User: The target is a HEAT repeat domain-containing protein from Mesorhizobium.

Target sequence: MNKRATLVYEGVKELDRSRTYKSLLSGETGEQIRAILTISWHDDWRFAQDVCFKYARHTDYSVRNIAIVGIGHIARIHGAIEIGSVLALLADLRHLGHHHGSVEDMLSDIMVYVARQGRREI

Starting nanobody: QLQLVESGGGLVQAGGSLRLSCTASGSYSDRGWFRQGPGKEREFVAYINSNGDTTYYADSVKGRFTISRDNAKNTLYLQMNSLKSEDTAVYYCAALTDGYLIENVWGKGTRVTVSS

This is the structural model for those sequences.
Amino acid sequence: MNKRATLVYEGVKELDRSRTYKSLLSGETGEQIRAILTISWHDDWRFAQDVCFKYARHTDYSVRNIAIVGIGHIARIHGAIEIGSVLALLADLRHLGHHHGSVEDMLSDIMVYVARQGRREI
Amino acid sequence: QLQLVESGGGLVQAGGSLRLSCTASGSYSDRGWFRQGPGKEREFVAYINSNGDTTYYADSVKGRFTISRDNAKNTLYLQMNSLKSEDTAVYYCAALTDGYLIENVWGKGTRVTVSS
Repeated sequence: MNKRATLVYEGVKELDRSRTYKSLLSGETGEQIRAILTISWHDDWRFAQDVCFKYARHTDYSVRNIAIVGIGHIARIHGAIEIGSVLALLADLRHLGHHHGSVEDMLSDIMVYVARQGRREI
Repeated sequence: QLQLVESGGGLVQAGGSLRLSCTASGSYSDRGWFRQGPGKEREFVAYINSNGDTTYYADSVKGRFTISRDNAKNTLYLQMNSLKSEDTAVYYCAALTDGYLIENVWGKGTRVTVSS
């Protein structure tokens, strides 16, 4: 029997739009990180990916890093992501010399998503 | 410098209306309105994304306030109707810059006082 109650169940709760958008636009790194995570988990996937792709280009390393994680979350949790936007982000990160360990985790989630979309086969 | 300048605040009777404006010195993507009442934390009022197709409102203002943007004029608006004394606050414009790298920017605020 899986012990789902022992899994991570804090930090990422239901969407409180007032608090989340306050945090997202605040400019405070910790608040922005929490907001991005919450949005990637709970919000509409089109909005969530828009936020994550924008914040993956933020001047703060930690904000960029969580946004990259969030892109993986969207693909895994919502079963939707715009692959062209992922490729554009990877090119931008390389151009700027931005190196994020979370890119590997994101790409792993993207590859699972692509496999599930199998309908793109010849 | 890159700045957001709010205007349109003032004194108004309960039940009245005001329109706030926030003029930007540059191009911005996502934008929003916040407010801080006397002795209160700054709170979210309204959000609009870069092309205007996504908006969100705090429950306390939903149905009374409307956020909009005019990208040609680099201006954000907040139409406030059916004003209540609890709407008394300094209203702040917030934005996410546009471009290759982004950051958050705040205006200096405009005061709204709603008299009963």

All structures and rankings here are computed predictions, untested by experiment. What does Y100P do in the binder's CDR3 loop?

Reply: It ranks far higher and becomes the baseline. Tyr100 hydrogen-bonds to the target's Asp92 and rests against its His95 and Leu96, whereas proline only grazes target Arg57. Elsewhere, binder Ala94 meets target Leu25, and binder Asp30 is no longer near the like charge of target Asp50. Relief of that repulsion, or a loop stiffened by proline, may outweigh the lost contacts.

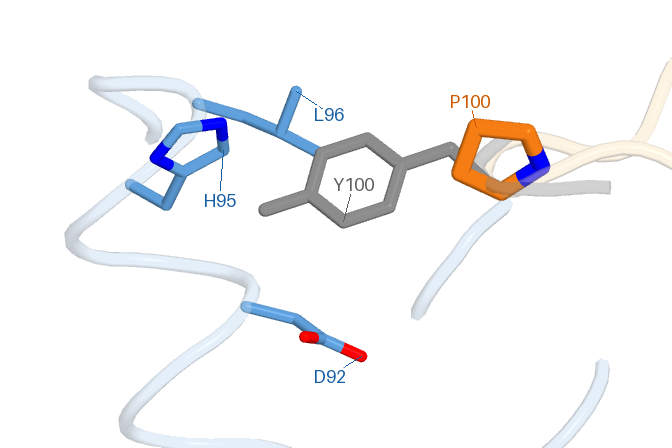
Y100P, with the old side chain in gray, the new one in orange, and target residues Asp92, His95 and Leu96 in blue. These views use one predicted model apiece and draw its polar contacts as dashes; the text counts only contacts that most of the models share.

User: What about Y56E, just after CDR2?

Reply: The calculation favors it, and it is carried forward. Tyr56 spreads over the target's Glu14, Arg17, Ser18 and Tyr21, while glutamate touches just Arg17 and Tyr21. A negative charge plausibly suits this helix because of Arg17, although no salt bridge appears in the model.

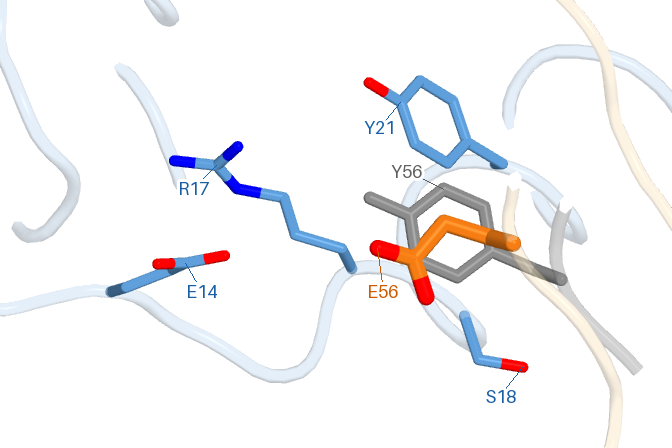
Y56E beside target residues Glu14, Arg17, Ser18 and Tyr21.

User: How does Y47F fare, just before CDR2?

Reply: The ranking is essentially unchanged, so the baseline keeps Tyr47. Either ring lies against the target's Tyr21 and Leu25, which suggests that the hydroxyl adds little.

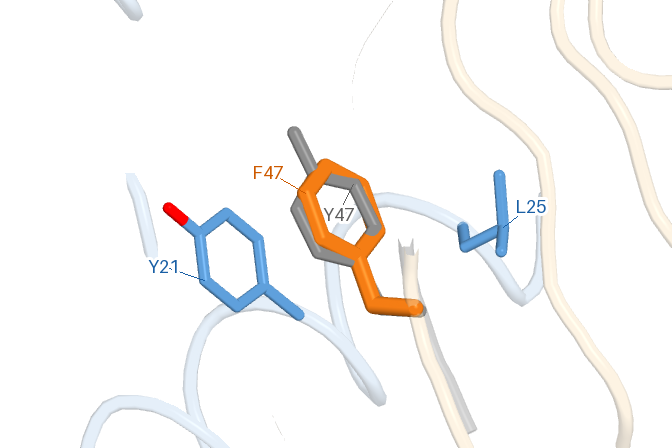
Y47F with the target's Tyr21 and Leu25.

User: And R31A, at the end of CDR1?

Reply: This replacement ranks higher and joins the baseline. Arginine and alanine both merely brush target Leu25, so direct contact does not explain the gain. However, binder Ser29 acquires a hydrogen bond to target Lys54, and binder Phe44 comes against target Tyr21. Removing a long, charged side chain may let the surrounding surface settle.

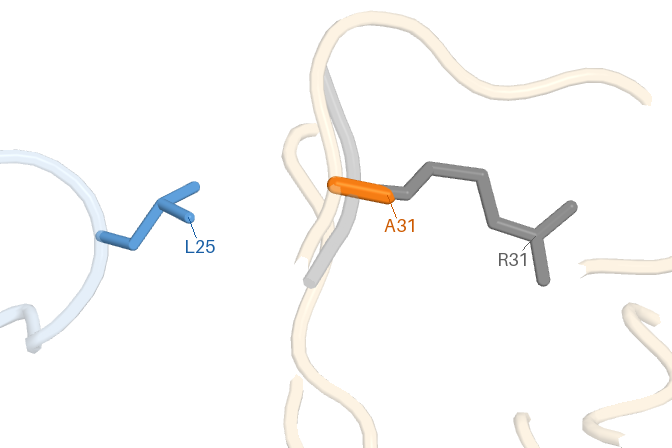
R31A near target Leu25.

User: What happens with E56I?

Reply: It ranks far lower, and Glu56 stays. In this baseline, glutamate lies along the target's Arg17, Ser18 and Tyr21. Isoleucine keeps Ser18 and Tyr21 but loses Arg17, and binder Phe44 parts from Tyr21. A branched, uncharged side chain seems a poor partner for the arginine.

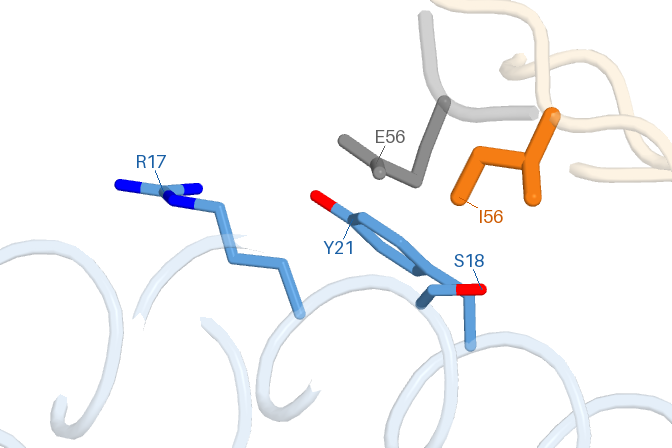
E56I alongside target Arg17, Ser18 and Tyr21.

User: Suppose the next step is L96Y, in the binder's CDR3.

Reply: The calculation strongly disfavors it. Binder Leu96 rests on target Tyr55. Tyrosine retains that contact, reaches target Leu25, and hydrogen-bonds to the target's Gln32 and Leu24 backbone. Binder Asn104 loses its bonds to those very partners, so the larger ring appears to gain contacts by disrupting a better arrangement.

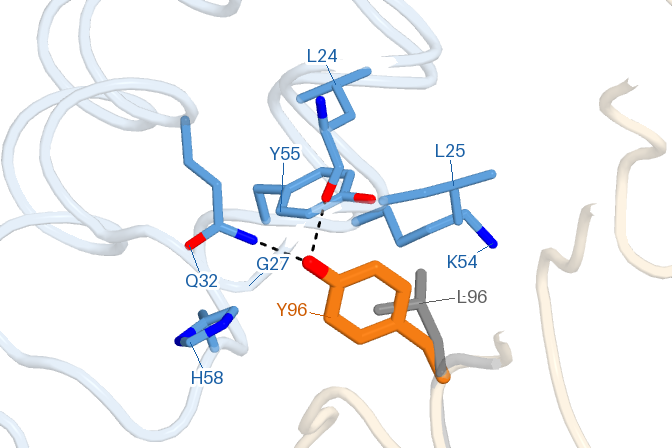
L96Y among target residues Leu24, Leu25, Gln32 and Tyr55.

User: What does N104H do, further along CDR3?

Reply: The design falls far below the baseline. Asn104 sits against target Gly27 and hydrogen-bonds to the target's Gln32, His58 and the backbone of Leu24 and Leu25. Histidine touches the stretch from Leu25 to Gly27 but retains only the bond to Leu25. Its ring probably cannot reproduce the geometry of the small amide, and a new contact between binder Leu96 and target Leu25 does not compensate.

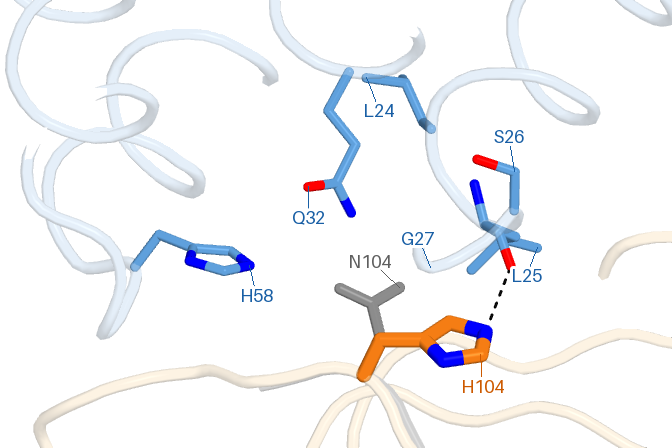
N104H with target Leu24, Leu25, Ser26, Gly27, Gln32 and His58.

User: How does E56Y compare, now that Ala31 is present?

Reply: Restoring tyrosine ranks lower. It covers the target's Arg17, Ser18 and Tyr21, as glutamate does, and adds Glu14. Glutamate is thus preferred with either residue at binder position 31, suggesting that charge matters more here than the area covered.

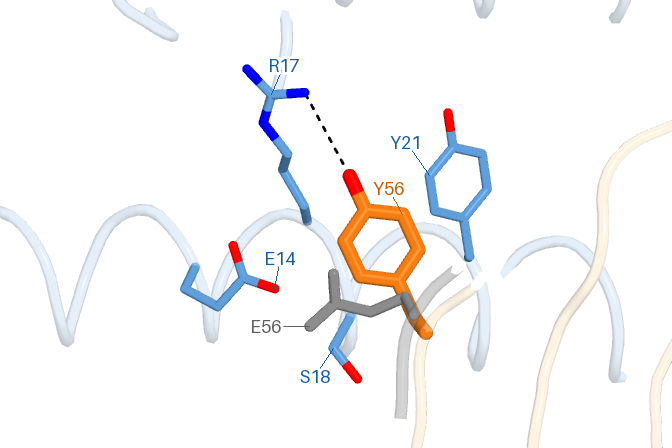
E56Y next to the target's Glu14, Arg17, Ser18 and Tyr21.

User: What about I102H in CDR3?

Reply: It is disfavored, so Ile102 remains. The isoleucine side chain nestles among the target's Lys54, Tyr55 and His58, while its backbone hydrogen-bonds to the backbone of target Arg57 and Thr59. Histidine preserves this pairing and the Lys54 contact, but trades Tyr55 and His58 for Arg57. Binder Pro100 gains contact with target Leu96, while binder Ser29 loses its bond to Lys54. A flat, polar ring likely fills the space less well.

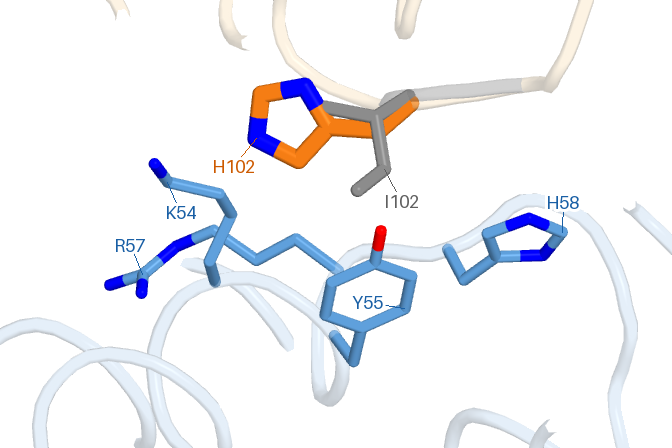
I102H with target residues Lys54, Tyr55, Arg57 and His58.

User: And N104Q?

Reply: Glutamine ranks far lower. It still touches target Gly27, but all of asparagine's hydrogen bonds to the target vanish, as does the bond from binder Trp106 to the backbone of target Ser26. The amide is the same, so the extra methylene presumably carries it out of position.

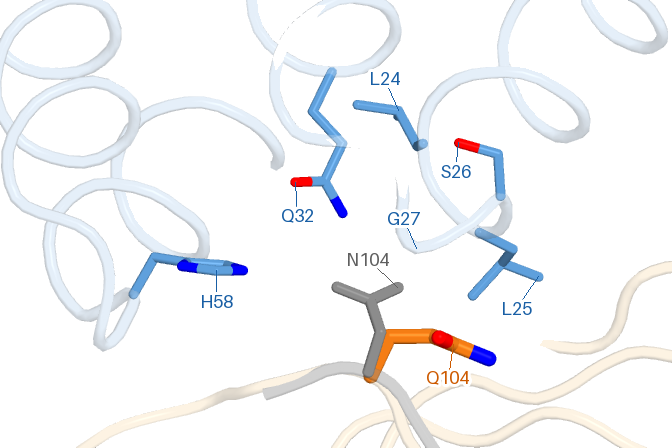
N104Q amid the target's Leu24, Leu25, Ser26, Gly27, Gln32 and His58.

User: Where does I102W rank?

Reply: Far below the baseline. Like histidine, tryptophan keeps the backbone pairing and leans on target Lys54 and Arg57, giving up Tyr55 and His58. Its binder neighbors suffer too: Leu101 leaves target Arg57, and Glu103 leaves target Thr59. The bulky ring may push this stretch of CDR3 out of place.

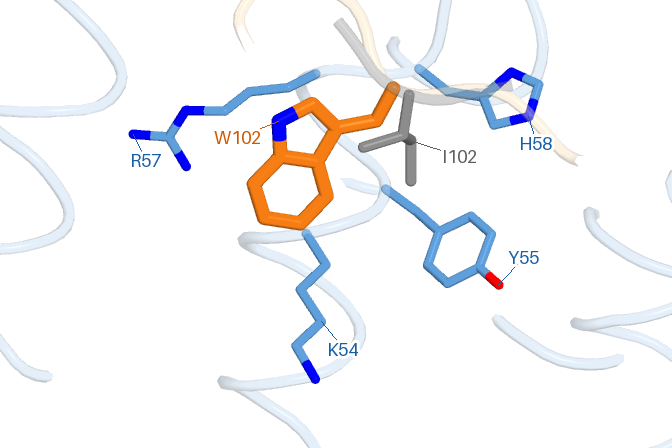
I102W beside target Lys54, Tyr55, Arg57 and His58.

User: What is the effect of S29Y in CDR1?

Reply: This step is heavily disfavored. Ser29 hydrogen-bonds to target Lys54, whereas tyrosine finds no lasting partner on the target. Both carry a hydroxyl, but tyrosine probably holds it too far from the backbone to meet the lysine.

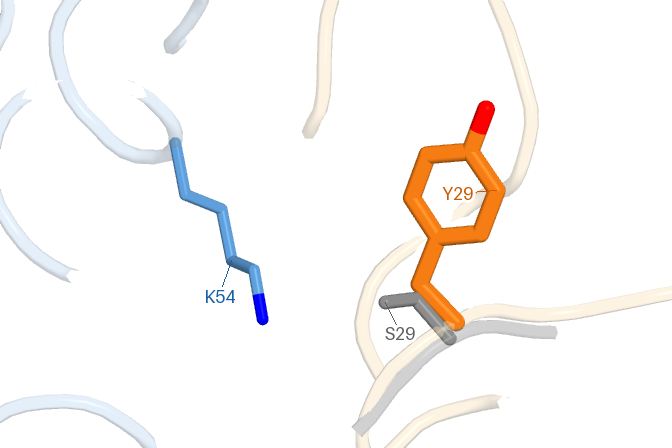
S29Y and the target's Lys54.

User: How does the calculation treat I102D?

Reply: It places aspartate far lower. The backbone bonds to target Arg57 and Thr59 survive, but the packing against Lys54, Tyr55 and His58 is gone. Binder Ser29 and Asn104 also lose their bonds to target Lys54 and Leu25, respectively, and binder Glu103 separates from Thr59. Backbone pairing alone seems insufficient, and a short, charged group is a poor substitute for a hydrophobic one.

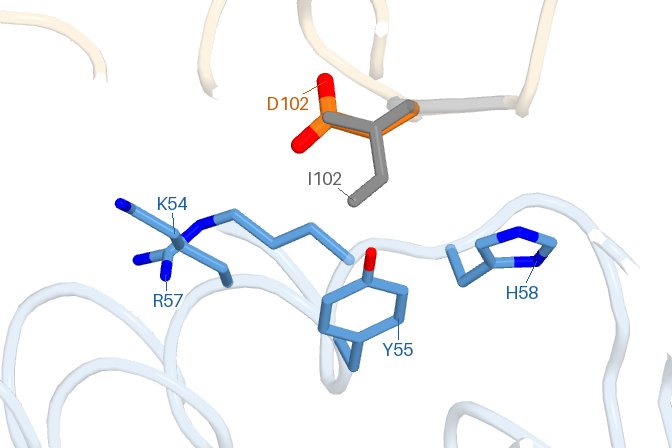
I102D among the target's Lys54, Tyr55, Arg57 and His58.

User: What happens with Y47R?

Reply: It ranks much lower. Arginine touches target Tyr21 and Leu25 just as tyrosine does, but the surroundings shift. Binder Phe34 exchanges target Lys22 for Ser26, binder Ala94 meets Leu25, and target Lys54 loses both its hydrogen bond with binder Ser29 and its salt bridge with binder Asp30. Since phenylalanine is tolerated, an aromatic ring here may help seat the binder in a way that a flexible cation cannot.

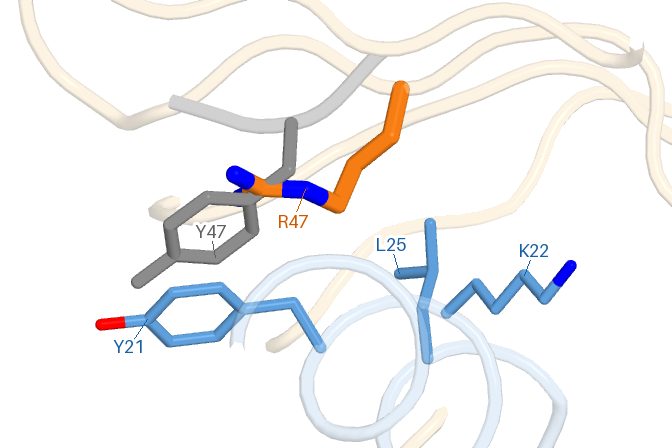
Y47R with target Tyr21, Lys22 and Leu25.

User: And L101R, in CDR3?

Reply: The replacement is strongly disfavored. Leu101 fits against the target's Arg57, Thr59, Leu96 and His98. Arginine retains only Thr59, which binder Glu103 no longer touches. The likely costs are lost hydrophobic packing and a positive charge brought near target Arg57.

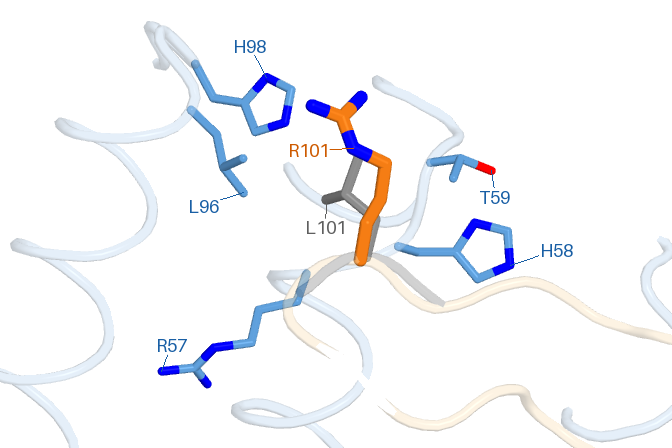
L101R alongside target residues Arg57, His58, Thr59, Leu96 and His98.

User: What does T54W do in CDR2?

Reply: It ranks lower, leaving Thr54 in place. Threonine hardly reaches target Tyr21. Tryptophan settles against that ring, but binder Phe44 loses its own contact with it, so the two binder side chains may be competing for the same surface.

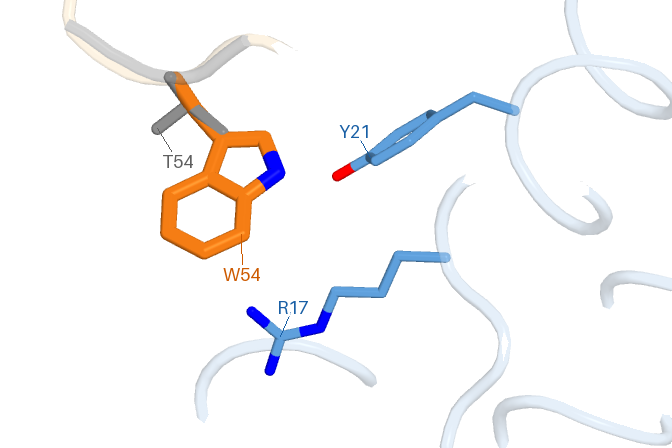
T54W near the target's Arg17 and Tyr21.

User: Which design ranks highest overall?

Reply: The one carrying R31A+Y56E+Y100P. It ranks far above the starting nanobody, and its interface is predicted with confidence.

Its sequence is: QLQLVESGGGLVQAGGSLRLSCTASGSYSDAGWFRQGPGKEREFVAYINSNGDTTEYADSVKGRFTISRDNAKNTLYLQMNSLKSEDTAVYYCAALTDGPLIENVWGKGTRVTVSS

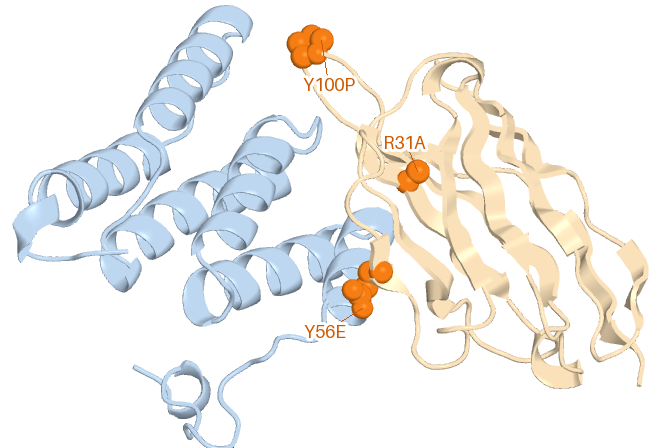
The whole complex, with the target in pale blue, the binder in pale orange, and the side chains changed by R31A+Y56E+Y100P as orange spheres.

User: What does this target want from a binder?

Reply: The predictions favor a closely fitted CDR3. At binder position 104 they prefer asparagine, whose short amide links the target's Leu24 and Leu25 backbone with Gln32 and His58. At binder positions 96, 101 and 102 they prefer leucine, leucine and isoleucine, aliphatic side chains covering the target between Lys54 and Thr59, with the backbone of Ile102 paired to the target's. Proline is favored over tyrosine at 100, despite making little contact.

Outside CDR3, the favored binder offers a small hydroxyl at 29 to target Lys54, an aromatic ring at 47 to target Tyr21 and Leu25, and glutamate at 56 near target Arg17, with alanine preferred to arginine at 31. Binder Asp30, Phe34, Phe44, Glu103 and Trp106 also form part of the modelled interface, though no replacement tests them.

The calculation disfavors a charge in place of the hydrophobic residues at binder positions 47, 101 and 102, rings at 29, 54, 96, 102 and 104, isoleucine or tyrosine at 56, and even a slightly longer amide at 104. It also tends to disfavor new contacts made at the expense of a neighbor's existing ones.